A glutamate, exposed on a β-strand and met by two binder arginines, marked the binding site on the target, a DUF1508 domain-containing protein from Apibacter. All structures and binding effects described here were predicted by computation, and none should be taken as an experimental result.

The target sequence was: MFEIFKDKEGAFFFRLKEKNGQIILESDGYTQKTNCQKGISSVKRNSKNEDRFEVKQASNKKWMFSLKSGNGQLVGTSSYFDSETDAKNGVRTVMKTAPVSETVDLSK

The starting minibinder was: NNFAPDNGPGGLVAMTIPEMIERLRHILATRRLSRASRDALAEILDTLEHDPIDAAEFMLYKREVRETLEAEQ

Co-folded model of the target and the binder:
Amino acid sequence: MFEIFKDKEGAFFFRLKEKNGQIILESDGYTQKTNCQKGISSVKRNSKNEDRFEVKQASNKKWMFSLKSGNGQLVGTSSYFDSETDAKNGVRTVMKTAPVSETVDLSK
Amino acid sequence: NNFAPDNGPGGLVAMTIPEMIERLRHILATRRLSRASRDALAEILDTLEHDPIDAAEFMLYKREVRETLEAEQ
């Protein structure tokens, strides 16, 4: 399930949550809700292609992944994982769930 | 008019690493923070000042700063 939320400064974000409530992908901040919604559409399209993901070890030795659009734009990142395997499983979860997920707008 | 380097969905809040460094310095100098929050933000600041950070990792640091400040409410 995608959720749209707003921070205290009025920026819009989206996040993708698993059934257990764990956040598996989150965006940067958008100035306008409509662009945040376009970001969700971009995740749905690009998550179908495993080549659009990058799994890497972060500077703190934990693992993460990012998702990019076809033109190379970063559209979201995971949280931290303790292992490369967990990050790769996170990628597969996004690929499976993002294209069919509904969106809840929590920013209203 | 924000022409951020992100050519994807567009309309992102512009924030560069130097801007985040200056923001963190200001917060640490002026805000009343719990010890845990102060330590977390100081560690992020040190990393941004001294390490090469790519766009994906920077997005995560921005998220951590947001979450840390929200916990101070």

The glutamate was target E26, and the arginines were R63 and R66 of the binder's helix 3. That helix also laid A56, M59 and L60 against the target, while a binder loop carrying G11 to V13 formed backbone hydrogen bonds with target G29 and T31. Each design was made from, and compared with, the best one so far, called the incumbent.

E57D+R63L, both in helix 3, made predicted affinity fall sharply. Binder E57 had formed a salt bridge with target K56 and hydrogen bonds with S59, while binder R63 had engaged target E26, T77 and S78. Aspartate has less reach than glutamate, and a leucine side chain offers neither charge nor hydrogen bonds. Either change could have mattered, but the binder could not be placed reliably enough to inspect its contacts.

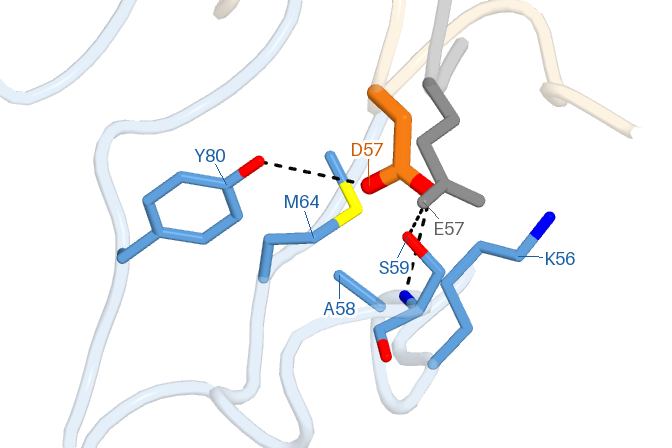
E57D near target K56, A58 and S59, with the old side chain in gray, the new one in orange and target residues in blue. Here and below, any dashes link polar atoms that lie close in one sampled model; the discussion ignores those that don't recur across predictions.

With L12R+V13I, in the binder's loop, predicted affinity was essentially unchanged. R12 kept the leucine's contact with target Y30, exchanged D28 for Q73 and hydrogen-bonded to the L74 backbone. I13 preserved the backbone bond to target G29 and added packing against A11 and Y30. The extra contacts brought no net benefit, and the starting design remained the incumbent.

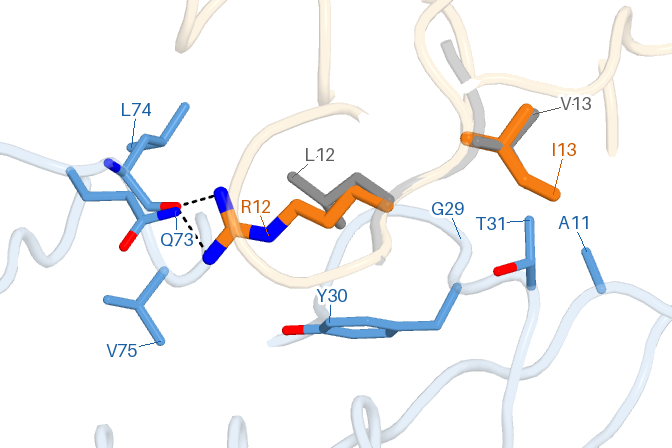
L12R+V13I among target A11, G29, Y30, T31, Q73 and L74.

V13M+R66H was predicted to be severely damaging. Loop residue V13 had rested on target G29 and T31, and R66 had lain across target F5, D7 and F13 while pairing with E26. Histidine, shorter and mostly neutral, would probably not replace that arginine, and methionine lacks the β-branching that favors an extended backbone. No dependable model of the complex emerged to test either idea.

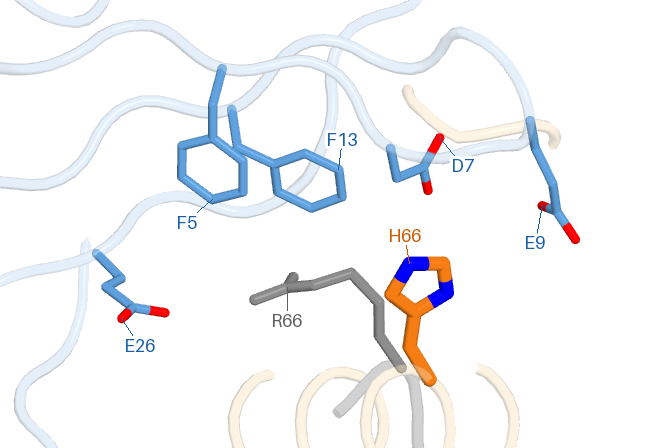
R66H beside target F5, D7, F13 and E26.

Replacing both arginines, in R63Y+R66Y, gave a far poorer predicted binder. Its position on the target was again uncertain. Tyrosine can pack and donate a hydrogen bond, but it carries no positive charge, so the loss of both partners for target E26 was the likely cause.

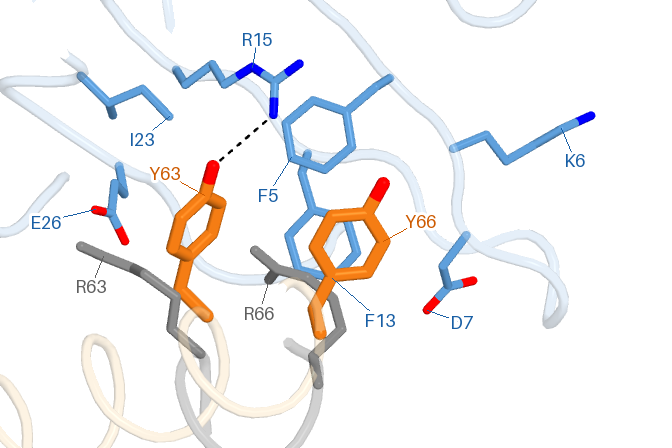
R63Y+R66Y with target F5, D7, F13 and E26.

P5M+N7E, in the binder's N-terminal loop, was predicted to stabilize the complex. M5 packed against target A11, where proline had made no lasting contact, and E7 settled on target T31, whereas asparagine had only grazed target Q73. The added packing may have seated the loop better, although the two contributions could not be separated. This design became the incumbent.

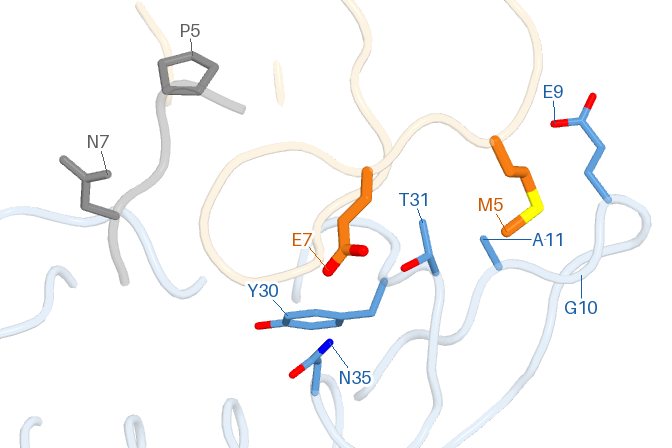
P5M+N7E near target A11 and T31, with the previous binder superimposed on the new pose.

Predicted affinity fell with M5G+A55I. Glycine gave up the methionine's contact with target A11, while I55, in helix 3, packed against target L74, which alanine had hardly reached. Lost packing and a more flexible loop may have outweighed that gain.

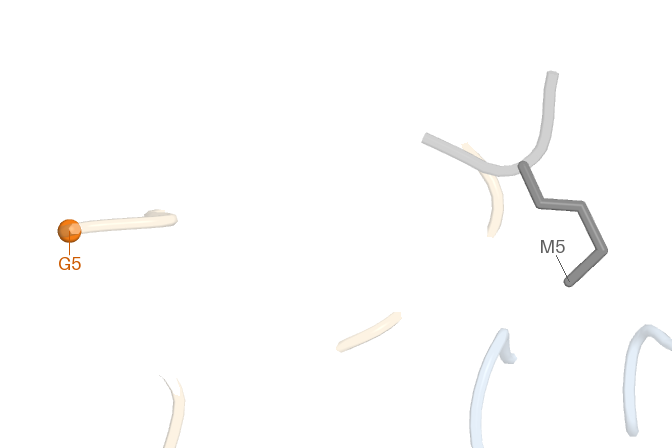
M5G, with the previous binder superimposed on the new pose and no target residue near enough to draw.

R63K+R66H was predicted to destabilize the complex. K63 retained the salt bridge to target E26 but lost the arginine's hydrogen bonds to T77 and to the backbone of E26, T77 and S78. H66 touched only target D7, and binder M59 slipped from target L74 and G76. Lysine thus seemed to supply the charge without the hydrogen-bonding pattern of a guanidinium group, though its share of the penalty was unknown.

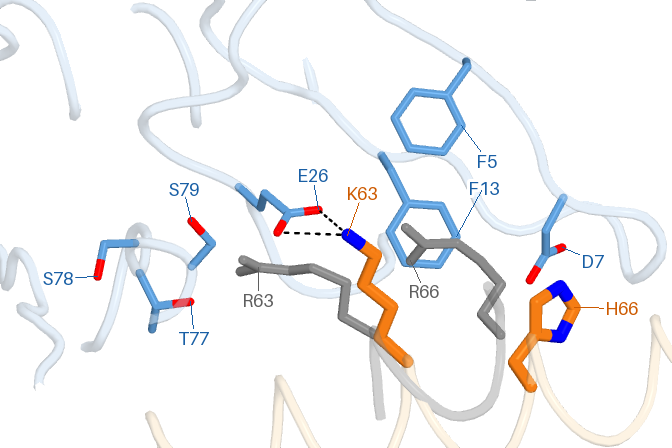
R63K+R66H facing target D7, F13, E26, T77 and S78.

L12R+I53V was predicted to be tolerated, with no gain, and was not kept. R12 again reached the backbone of target L74 and stayed on Y30, but gave up the leucine's packing on D28, apparently an even trade. In the loop before helix 3, I53 had only brushed target S59, so valine had little contact to lose.

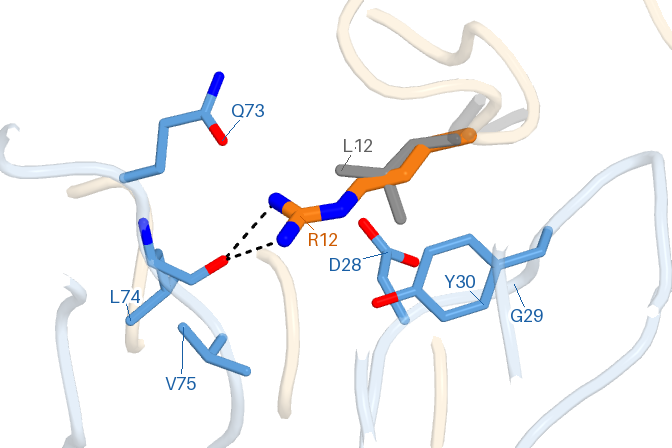
L12R near target D28, Y30 and L74.

Predicted affinity rose with P52E+E64I, and both mutations were carried forward. Loop position 52 made no persistent contact before or after, and position 64, in helix 3, stayed at the fringe of target Y80. Nearby, binder D54 and E57 gained packing on target K56 and M64, respectively, while R66 left target D7. Isoleucine may suit an aromatic neighbor better than glutamate does, but the contacts gave no clear explanation.

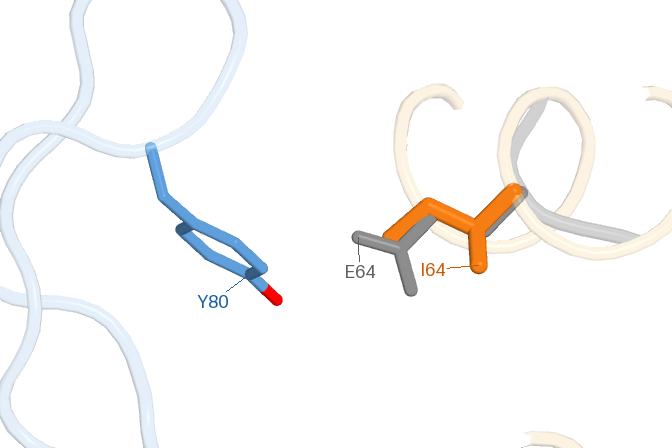
E64I beside target Y80.

G10N+R66N produced a poorer predicted binder. In the loop, N10 gained packing and a hydrogen bond with target Q73, where glycine had merely skimmed Y30 and N35. N66, however, lost the arginine's packing on target F5 and F13 and its salt bridge to E26. A short, neutral amide probably could not span that patch.

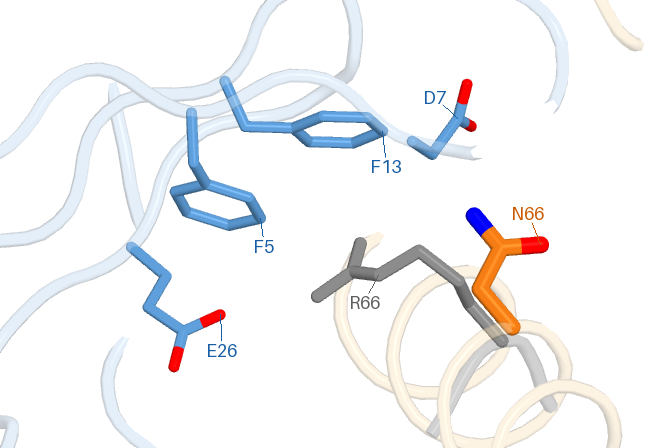
R66N opposite target F5, D7, F13 and E26.

The helix 3 pair E57L+M59W was predicted to be damaging. L57 still packed on target A58 and M64 but could not keep the salt bridge to K56 or the hydrogen bonds to S59. W59 covered the same target residues as methionine and added V75, while binder L60 lost target S79. The missing polar bonds offered one explanation, and the bulk of the indole ring another.

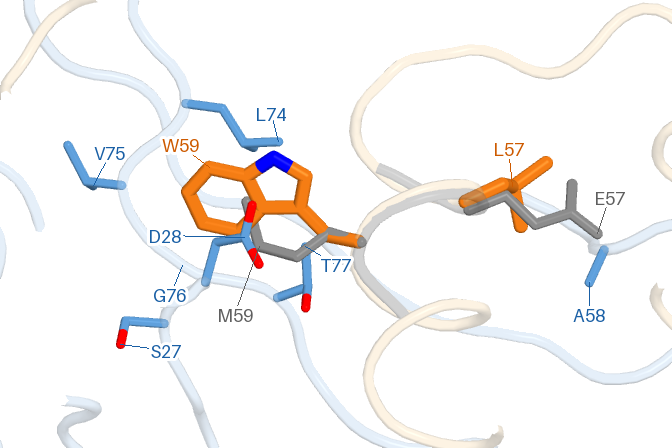
E57L+M59W against target D28, A58, L74, V75 and G76.

For N2H+R66M, predicted affinity fell. Position 2, near the binder's N-terminus, had no regular contact in either form. M66 packed on target D7 and F13 but lacked the arginine's contacts with F5 and E26. Methionine mimics the aliphatic stem of arginine, so the result suggested that the charged tip mattered too.

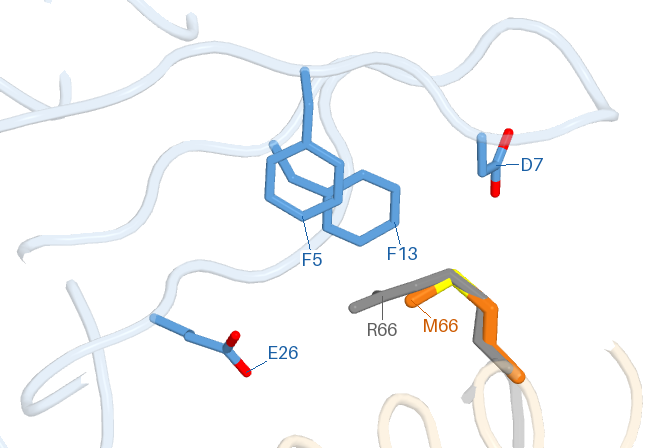
R66M with target F5, D7, F13 and E26.

A55E+L60F, both in helix 3, was predicted to destabilize the complex greatly. E55 pressed against target L74, bringing a charge to a hydrophobic residue that alanine had scarcely touched. F60 kept target S79 and Y80 but lost the leucine's contact with M64. Binder M5, E7 and E57 also lost packing, which suggested that a poor local fit had shifted the binder more widely.

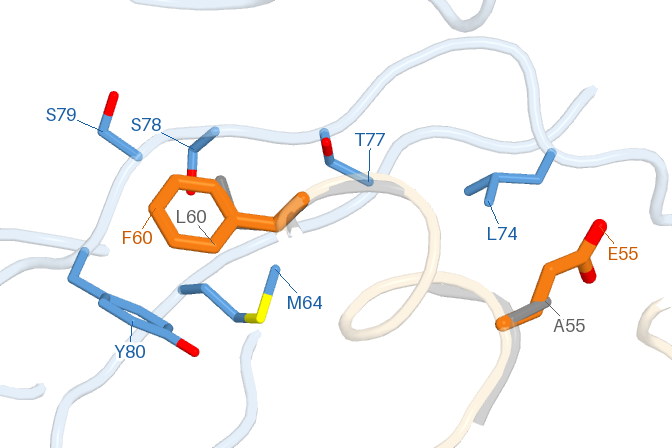
A55E+L60F near target M64, L74, S79 and Y80.

N1Q+K62Y brought a steep fall in predicted affinity. K62, in helix 3, had formed a salt bridge with target D28, whereas tyrosine lay against target F13. Binder M5 and E7 lost their packing as well. Since the terminal N1 had made only glancing contact with target E9, the broken charge pair was the more plausible cause.

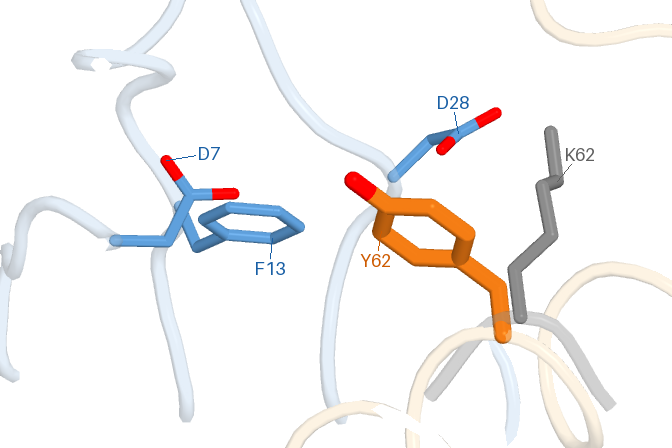
K62Y among target D7, F13 and D28.

L12R+Y61L was predicted to be advantageous and became the incumbent. R12 once more traded packing on target D28 for a hydrogen bond to the L74 backbone. In helix 3, L61 gave up the tyrosine's hydrogen bond to target S59 and lay just within reach of Y80. Binder D51 now packed on target S59, and R66 regained target D7. Because earlier designs containing L12R had been neutral, Y61L may have made the difference, but it was not tested alone and the background had changed.

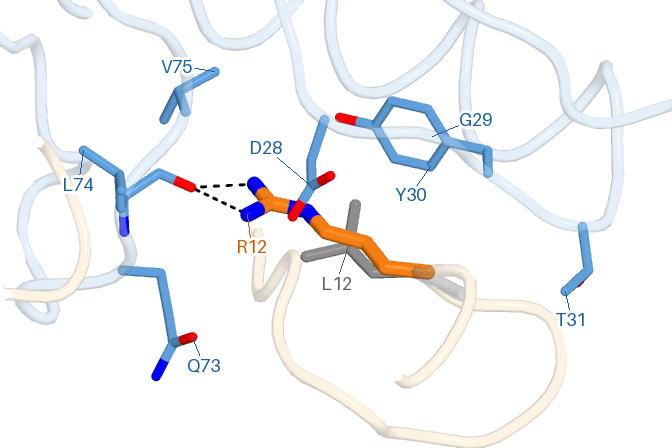
L12R alongside target D28, Y30, Q73 and L74.

M15E+I64E was a poorer predicted binder than the incumbent. Loop position 15 had no consistent target contact either way. I64 had by now come to pack on target Y80, and glutamate barely reached that ring. Binder R23, in helix 1, also lost its salt bridge to target E9, and R66 left target D7. This agreed with a preference for a nonpolar residue at 64, although an indirect effect of E15 remained possible.

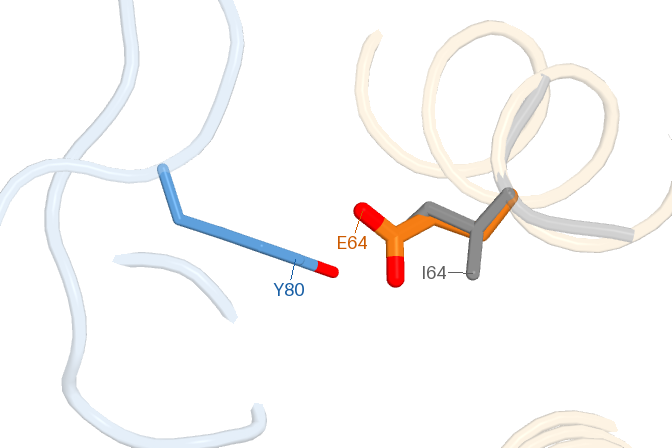
I64E next to target Y80.

D54V+R63E was predicted to be highly damaging. V54, just before helix 3, still packed on target K56 but could not form the aspartate's salt bridge. E63 lost the arginine's hydrogen bonds and set a negative charge beside target E26. Turning attraction into repulsion probably accounted for much of the loss.

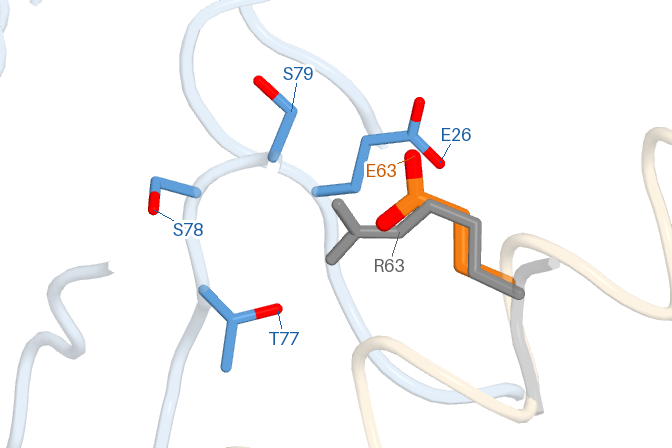
R63E facing target E26, T77, S78 and S79.

With A4L+L60F, predicted affinity fell. Loop position 4 made no sustained contact as either residue, and F60 again lost target M64. Binder E57 gained a hydrogen bond to target Y80, but R63 lost those to target T77 and the E26 backbone. Both designs containing F60 had now fared worse, suggesting that the rigid ring fitted less well than leucine.

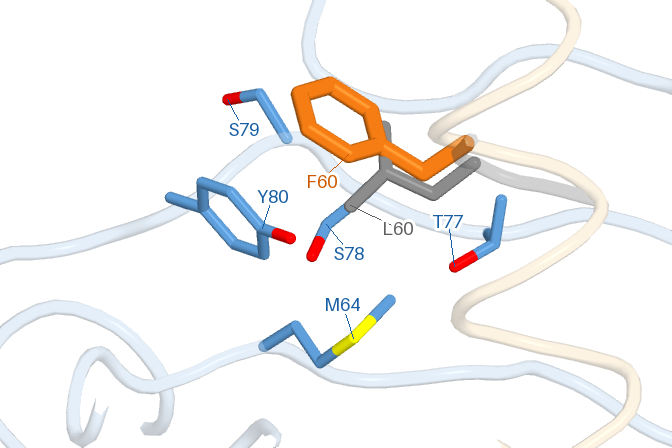
L60F among target M64, T77, S79 and Y80.

The best design overall carried P5M+N7E+L12R+P52E+Y61L+E64I. It was a far better predicted binder than the start, and its interface was modelled with confidence.

Its sequence was: NNFAMDEGPGGRVAMTIPEMIERLRHILATRRLSRASRDALAEILDTLEHDEIDAAEFMLLKRIVRETLEAEQ

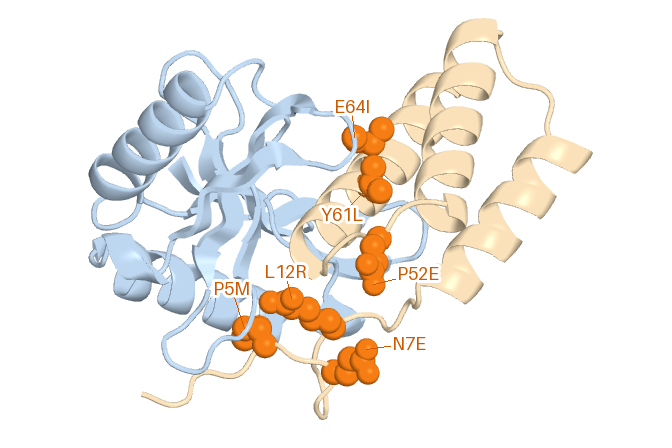
The whole final complex, with the target in pale blue, the binder in pale orange and side chains that differ from the start as orange spheres.

Taken together, the predictions favored a binder whose helix 3 met the target's acidic residues with long, positive side chains. Arginine at 63 paired with target E26 and hydrogen-bonded to the nearby backbone, arginine at 66 joined E26 while covering F5 and F13, and lysine at 62 paired with target D28. Acidic residues at binder positions 54 and 57 complemented target K56, with E57 also bonding to target S59. Moderately sized nonpolar residues supplied the packing, with binder A56 and M59 on target L74, binder L60 on target M64 and Y80, and binder I64 on Y80.

The loop at binder positions 11 to 13 held target G29 and T31 through its backbone and accepted leucine or arginine at 12. The retained M5, E7, E52 and L61 had no firm contacts in the final complex, so their roles were less certain. Since mutations came in pairs, individual preferences remained inferences, but the predictions disfavored replacing the basic residues at 62, 63 and 66, placing an acid at 63, removing the acids facing target K56, and introducing aromatic rings at 59 or 60.